The binder covered a mostly helical surface of the ParE toxin, from a type II toxin-antitoxin system (parDE) of Eubacteriales. On this surface, leucines lay among acidic side chains, with a strand running along one side.

Target sequence: MYKVEVSPAANGILEEYALRCLSDNGEECALRLLDSYDQKISFLESEPLIGCARLRYVPSKYRVLNFWPHLWFVFQIKESENCVKIDYIIDDRQNYGAFLR

Starting nanobody sequence: QVQLVETGGGLVQPGGSLRLSCTASGFAFSFLYMYWVRQAPGKGLEWLSEISRYGGTTSYADSVKGRFTISRDNAKNTLYLQMNSLQPDDTAVYFCAKSIGRVSGPISGLSYWGQGTQVTVSS

Structure prediction before any mutation:
């Protein structure tokens, strides 16, 4: 199984969306978002190569995986370390290409 | 947003026990995965333990399995570490940390640390 590491930036984005969901739609929304995130982390631990998609303007070294409406992991697989590195979480409604390199 | 304060450290003889507490303030403690890490003198940070936001899933580093127990009380916004069979090698500053989403692996990037609490195991 792969070890999944999440960058501080990605973790901060997750927190922002969970808090927004809590404020706008209540506790159940925030917990569902977080549970979906957790499920996709477990998926990346076992099968990080399956079901991955591409988004426009994402550099080719990255893979993406949807975990919630409009929200995507942006990650790399480091086979020598047996590790998935999630560098970003992006919202596909925003200008995310400006900060991906 | 969340402030973390560790307490419960002290001086203890080998074989003794301590219980550390980490009190969180600010907001939604019940949404957080919580962690214990430590730093021995002259060494880097060592990940020790993780507990899920619901408290139902825990994990431990091999160095502390069977001796340490992580727990939480979401009603009190408090994380605990029960440390038994303490040895001199357990001497360190102990920190709690948080992550809103689950991160797998004992070396995941944790975003916030408290001030720490000193544990000294000496005869």
């Amino acid at each position: 199984m792969y070890k999944v590491e999440v960058s501080p930036a990605a973790n901060g984005i997750l927190e922002e969306y969970a808090l927004r969901c809590l404020s706008d739609n209540g506790e159940e929304c925030a917990l569902r978002l977080l549970d979906s995130y957790d499920q996709k982390i477990s998926f990346l631990e076992s099968e990080p190569l399956i079901g991955c998609a591409r988004l426009r303007y994402v550099p080719s070294k990255y893979r993406v995986l949807n975990f919630w409406p409009h929200l995507w992991f942006v990650f790399q697989i480091k086979e020598s370390e047996n590790c998935v590195k999630i560098d970003y979480i992006i919202d596909d409604r925003q200008n995310y290409g400006a900060f991906l390199r | 947003q969340v402030q973390l304060v560790e307490t419960g450290g002290g001086l203890v003889q080998p074989g003794g026990s301590l219980r550390l507490s980490c009190t969180a303030s600010g907001f939604a403690f019940s949404f957080l995965y919580m962690y214990w890490v430590r730093q021995a003198p002259g060494k880097g940070l060592e990940w020790l333990s993780e507990i899920s936001r619901y408290g139902g899933t825990t994990s431990y580093a091999d160095s502390v399995k069977g001796r340490f127990t992580i727990s939480r009380d979401n009603a009190k916004n408090t994380l605990y570490l029960q440390m038994n069979s303490l040895q001199p090698d357990d001497t360190a500053v102990y920190f709690c940390a948080k992550s809103i989403g689950r991160v797998s692996g004992p070396i995941s990037g944790l975003s916030y640390w408290g001030q720490g609490t000193q544990v000294t195991v000496s005869s």

Residues were numbered sequentially along each chain, without an antibody numbering scheme. At the start, the binder's CDR1 loop lay against target residues from Leu19 to Leu34, CDR2 met the stretch from Leu31 to Asp38, and CDR3 reached from the helices to the strand at Val4. Each replacement was made in the best design so far, called the baseline. All structures and all effects on binding were computed rather than measured.

## Trial 1: Position 31

Leucine in place of the binder's Phe31 was predicted to strengthen binding. In CDR1, phenylalanine had packed against target Leu22, Glu27, Ala30, Leu31 and Leu34, and leucine kept only the last three. Elsewhere, binder Ser30 gained a hydrogen bond to target Glu27, and binder Ile100 reached target Ala18, while polar links from binder Arg53, Arg102 and Ser104 to target Asp35, Asp38 and Glu45, respectively, were lost. The smaller side chain may have let the loops settle more comfortably. This variant became the baseline.

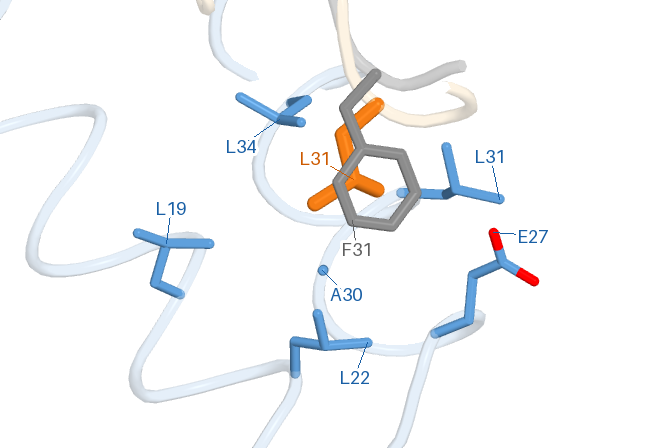
Leucine (orange) in place of binder Phe31 (gray), with target residues in blue, including Leu22, Glu27, Ala30, Leu31 and Leu34. Each close-up shows one of several predicted models, with close polar atoms joined by dashes; the discussion ignores those that don't recur across predictions.

## Trial 2: Position 102

With tyrosine in place of the binder's Arg102, predicted binding was far weaker. This CDR3 arginine had formed a salt bridge with target Glu45, which a neutral ring could not reproduce. The variant could not be placed reliably, so its contacts were unknown.

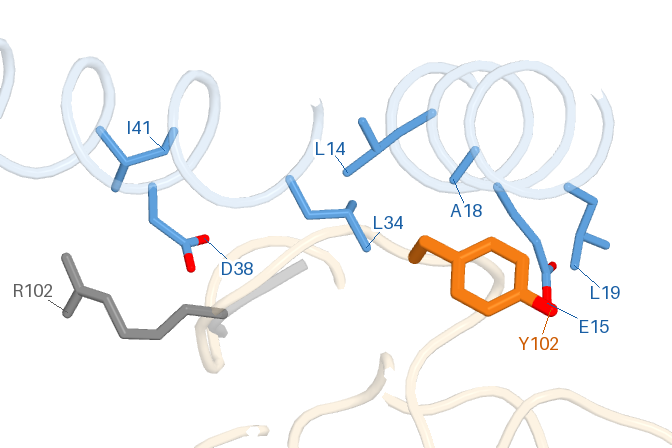
Tyrosine in place of binder Arg102, overlaid on the baseline pose, with target residues including Leu34, Asp38 and Ile41.

## Trial 3: Position 54

Phenylalanine in place of the binder's Tyr54 was predicted to weaken binding. The CDR2 tyrosine had rested against target Leu31 and Asp35 and hydrogen-bonded to the aspartate. Phenylalanine, lacking the hydroxyl, retained only the Leu31 contact, suggesting that the polar link helped in this baseline.

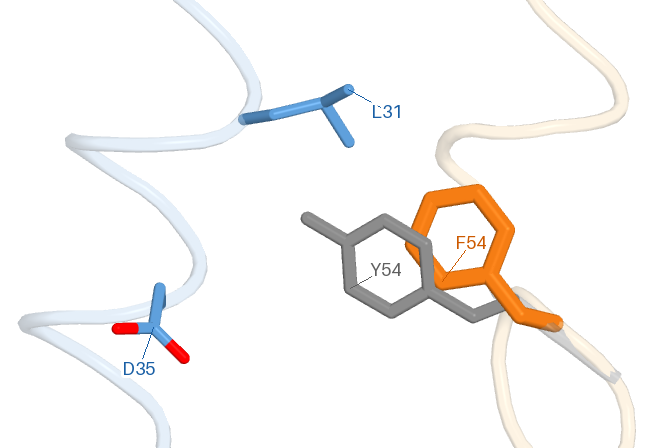
Phenylalanine in place of binder Tyr54, beside target Leu31 and Asp35.

## Trial 4: Position 104

Predicted binding was stronger with glutamine in place of the binder's Ser104. The CDR3 serine had hydrogen-bonded to the backbone of target Val4, whereas glutamine bonded to target Glu45. Its longer side chain probably brought an amide donor within easy reach of the carboxylate. The replacement was carried forward.

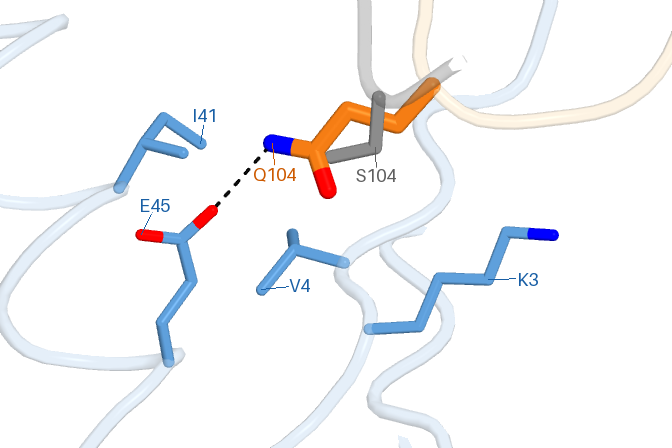
Glutamine in place of binder Ser104, with target Lys3, Val4, Ile41 and Glu45.

## Trial 5: Position 53

Alanine in place of the binder's Arg53 made predicted binding far weaker. This CDR2 arginine had both lain against target Leu34 and formed a salt bridge with target Asp38. A methyl group offered neither the reach nor the charge, a likely explanation, although no dependable pose emerged.

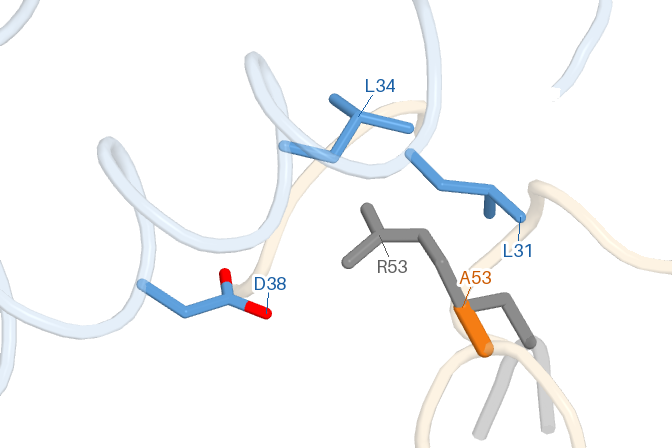
Alanine in place of binder Arg53, with target Leu31, Leu34 and Asp38.

## Trial 6: Position 100

Valine in place of the binder's Ile100 was predicted to weaken binding. From CDR3, isoleucine had touched target Asn11, Leu14, Glu15, Ala18 and Leu34. Valine, one carbon smaller, reached only Leu14 and Glu15, and apparently left the space between the helices underfilled.

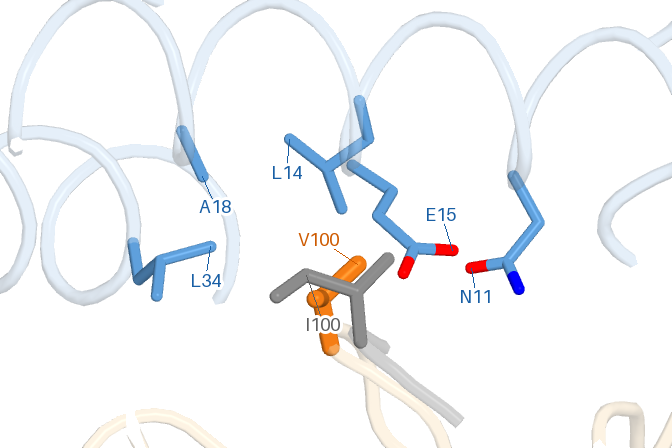
Valine in place of binder Ile100, among target Asn11, Leu14, Glu15, Ala18 and Leu34.

## Trial 7: Position 53

With tryptophan in place of the binder's Arg53, predicted binding was much weaker. The bulky ring could not replace arginine's salt bridge with target Asp38, and may have fitted poorly beside target Leu34. There was no trustworthy pose against which to check this reading.

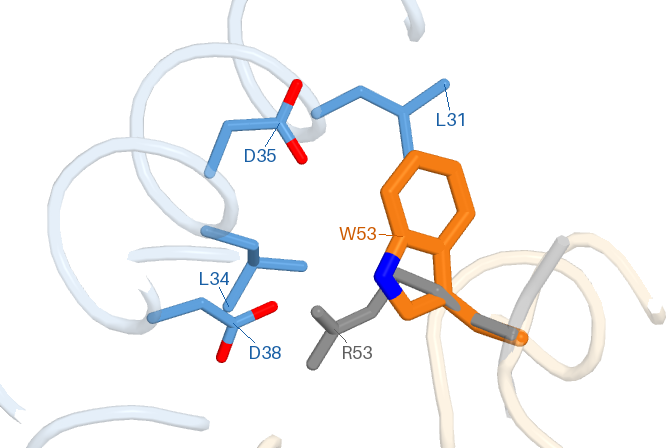
Tryptophan in place of binder Arg53, overlaid on the baseline pose, with target Leu31, Leu34, Asp35 and Asp38.

## Trial 8: Position 99

Predicted binding was weaker with valine in place of the binder's Ser99. The CDR3 serine had hydrogen-bonded to target Asn11, which the nonpolar valine only grazed. Binder Ile100 also lost its packing against Asn11, and binder Gly101 its backbone hydrogen bond to it. A new hydrogen bond from binder Tyr33 to target Asp38 and a salt bridge from binder Arg53 to target Asp35 evidently did not compensate.

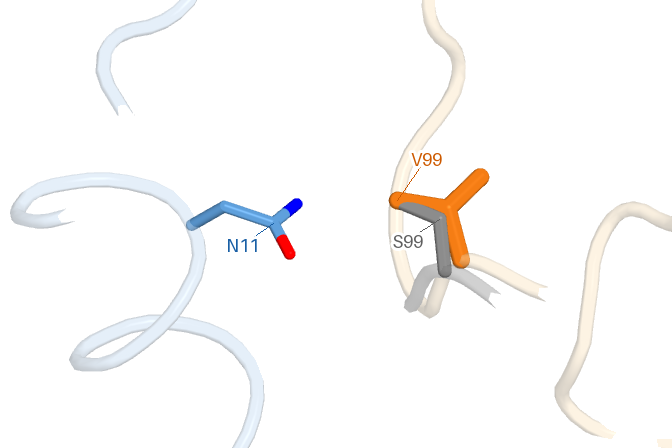
Valine in place of binder Ser99, beside target Asn11.

## Trial 9: Position 99

Glutamate in place of the binder's Ser99 was predicted to weaken binding. Although able to accept hydrogen bonds, it scarcely met target Asn11, and binder Ile100 and Gly101 again lost their hold on that residue. Polarity alone seemed insufficient to stand in for serine.

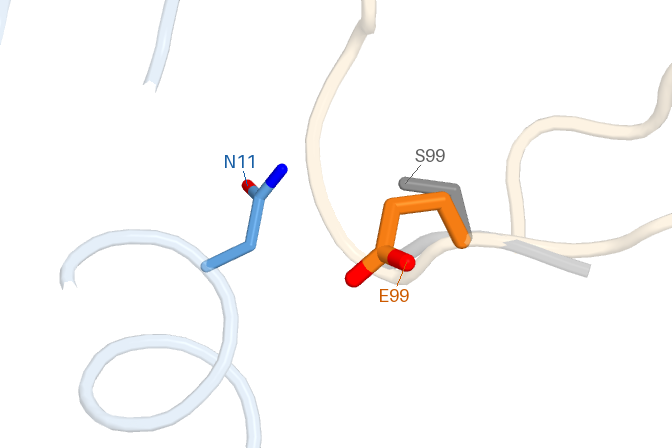
Glutamate in place of binder Ser99, beside target Asn11.

## Trial 10: Position 53

Glycine in place of the binder's Arg53 was predicted to weaken binding greatly. With no side chain, it gave up the contacts with target Leu34 and Asp38. Binder Tyr54 also lost its hydrogen bond to target Asp35, and binder Ile100 and Gly101 parted from target Asn11, although binder Tyr33 gained a bond to Asp38. Arginine may therefore have helped seat more than its own loop.

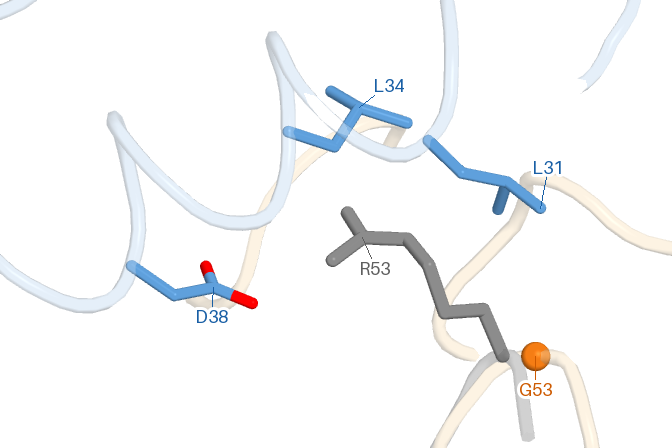
Glycine in place of binder Arg53, with target Leu31, Leu34 and Asp38.

## Trial 11: Position 31

Valine in place of the binder's Leu31 left predicted binding far weaker. Leucine had covered target Ala30, Leu31 and Leu34, but valine met only Leu34, and binder Ile100 lost contact with target Asn11. Though hydrophobic, valine was probably too short to span this patch.

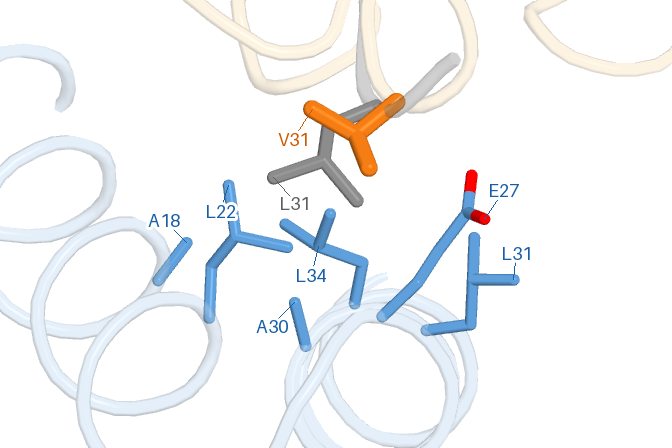
Valine in place of binder Leu31, with target residues including Ala30, Leu31 and Leu34.

## Trial 12: Position 54

Phenylalanine in place of the binder's Tyr54, now in the baseline containing Gln104, left predicted binding about the same. The hydrogen bond to target Asp35 disappeared while the ring stayed against target Leu31. The bond seemed dispensable here, but the baseline kept tyrosine.

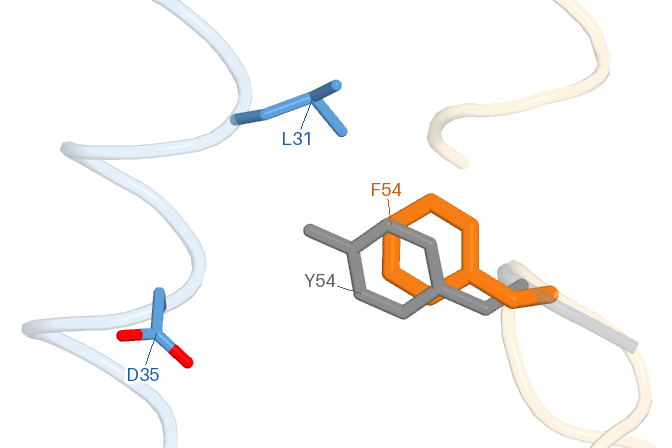
Phenylalanine in place of binder Tyr54, with target Leu31 and Asp35.

## Trial 13: Position 99

With threonine in place of the binder's Ser99, predicted binding was weaker. Despite keeping a hydroxyl, threonine made no lasting contact with the target. The links from binder positions 99, 100 and 101 to target Asn11 were lost, as was the salt bridge from binder Lys98 to target Glu15. The added methyl group may have disturbed the loop's shape.

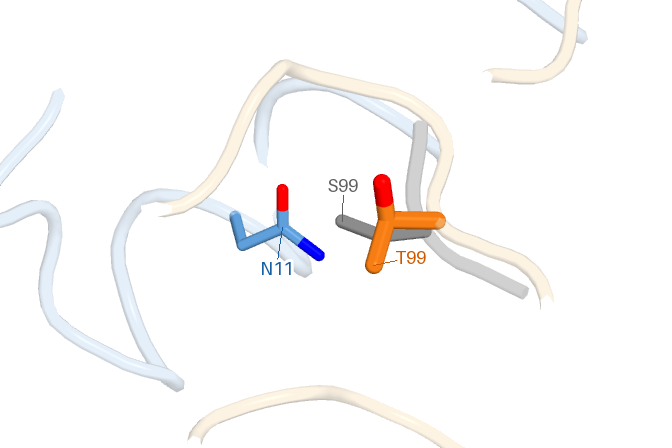
Threonine in place of binder Ser99, beside target Asn11.

## Trial 14: Position 32

Tyrosine in place of the binder's Leu32 was predicted to strengthen binding. This CDR1 leucine had made no persistent contact, whereas tyrosine lay against target Glu15 and hydrogen-bonded to it. The long ring presumably bridged the gap and presented its hydroxyl to the acid. This variant became the baseline.

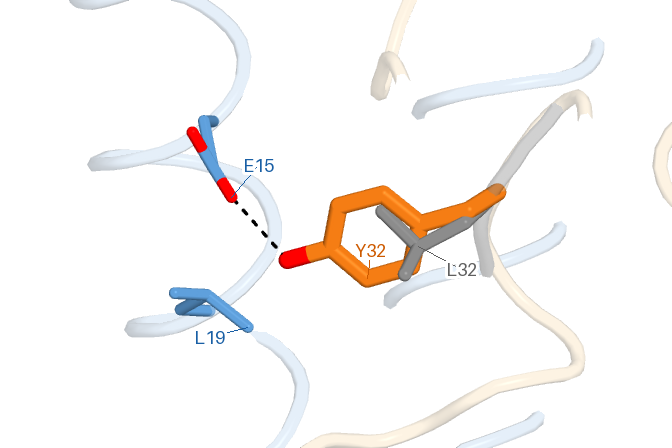
Tyrosine in place of binder Leu32, with target Glu15 and Leu19.

## Trial 15: Position 31

Glutamate in place of the binder's Leu31 made predicted binding much weaker. No reliable pose was obtained, but a charged group would be expected to suit leucine's nonpolar partners, target Ala30, Leu31 and Leu34, poorly. Nearby target Glu27 might also have repelled it.

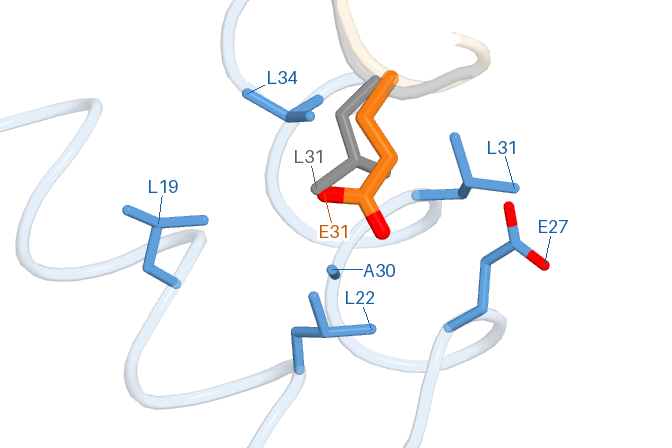
Glutamate in place of binder Leu31, overlaid on the baseline pose, with target residues including Glu27, Ala30, Leu31 and Leu34.

## Trial 16: Position 102

Tyrosine in place of the binder's Arg102, now alongside Tyr32 and Gln104, was predicted to weaken binding. It packed against target Tyr37 and Ile41 and made backbone hydrogen bonds to target Asn11 and Tyr37. Binder Tyr33 and Gln104 gained contacts with target Asp38 and Lys3, respectively. These gains apparently counted for less than the lost salt bridge to target Glu45 and the lost bonds from binder Ser99 and Gly101 to Asn11.

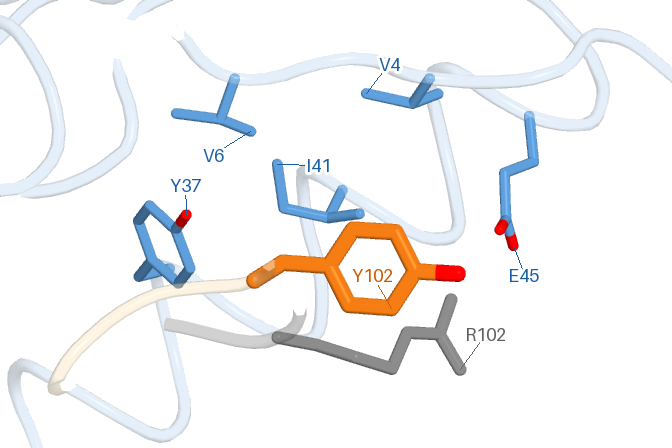
Tyrosine in place of binder Arg102, with target Val4, Val6, Tyr37, Ile41 and Glu45.

## Trial 17: Position 30

With arginine in place of the binder's Ser30, predicted binding was essentially unchanged. In CDR1, a hydrogen bond to target Glu27 gave way to packing and a salt bridge with the same residue. The cost of immobilizing a long, well-hydrated side chain may have offset the attraction. Serine was retained.

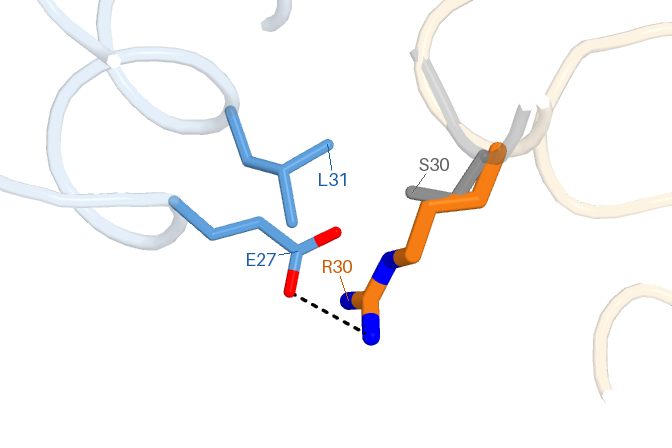
Arginine in place of binder Ser30, with target Glu27 and Leu31.

## Trial 18: Position 54

Phenylalanine in place of the binder's Tyr54, with Tyr32 now present, had little effect on predicted binding, and tyrosine stayed. The ring kept target Leu31 but lost both its packing and its hydrogen bond with target Asp35. The same losses had accompanied weaker predicted binding in trial 3, so these contacts did not explain the difference.

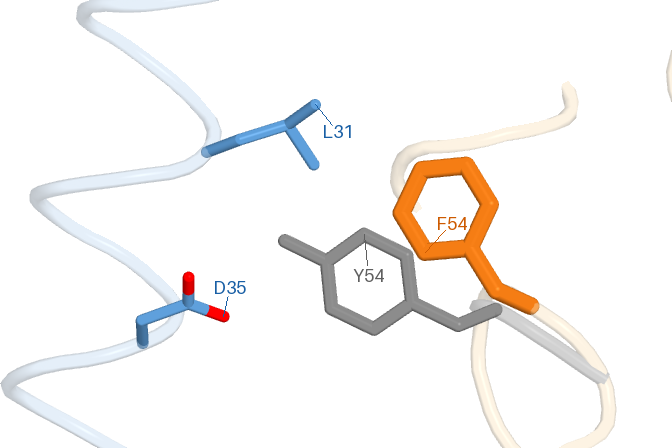
Phenylalanine in place of binder Tyr54, next to target Leu31 and Asp35.

## The resulting design

The best design carried leucine in place of Phe31, tyrosine in place of Leu32 and glutamine in place of Ser104. Its interface was modelled with confidence, and its predicted binding was far stronger than that of the start.

Final nanobody sequence: QVQLVETGGGLVQPGGSLRLSCTASGFAFSLYYMYWVRQAPGKGLEWLSEISRYGGTTSYADSVKGRFTISRDNAKNTLYLQMNSLQPDDTAVYFCAKSIGRVQGPISGLSYWGQGTQVTVSS

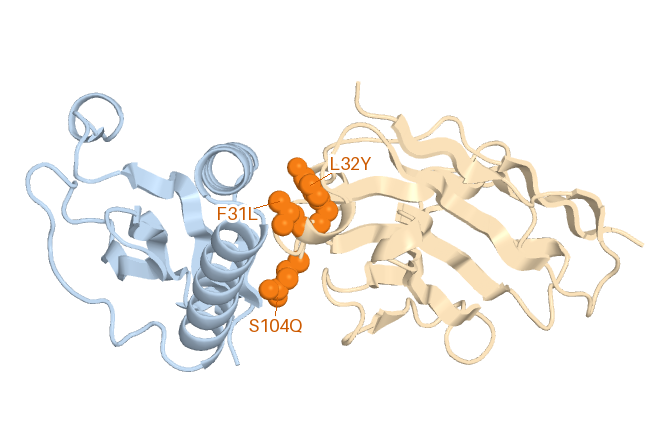
The final complex, with the target pale blue, the binder pale orange and the side chains that differ from the start as orange spheres.

Against the target's nonpolar surface around Leu34, the predictions favored hydrophobic side chains of closely matched size. At binder position 31, leucine was preferred to phenylalanine and strongly preferred to valine or glutamate. At position 100, isoleucine was preferred to valine.

For the surrounding acids, they favored positive charges and hydrogen bond donors on the binder: Arg53 facing target Asp38, Arg102 and Gln104 facing target Glu45, and Tyr32 joining Lys98 at target Glu15. Serine at binder position 99 best preserved the CDR3 contacts with target Asn11. Binder position 30 tolerated arginine, and position 54 tolerated phenylalanine in the later baselines. The replacements to avoid, on these predictions, were those that removed the arginine at 53 or 102, enlarged Ser99, shortened Leu31 or Ile100, or put a negative charge at binder position 31.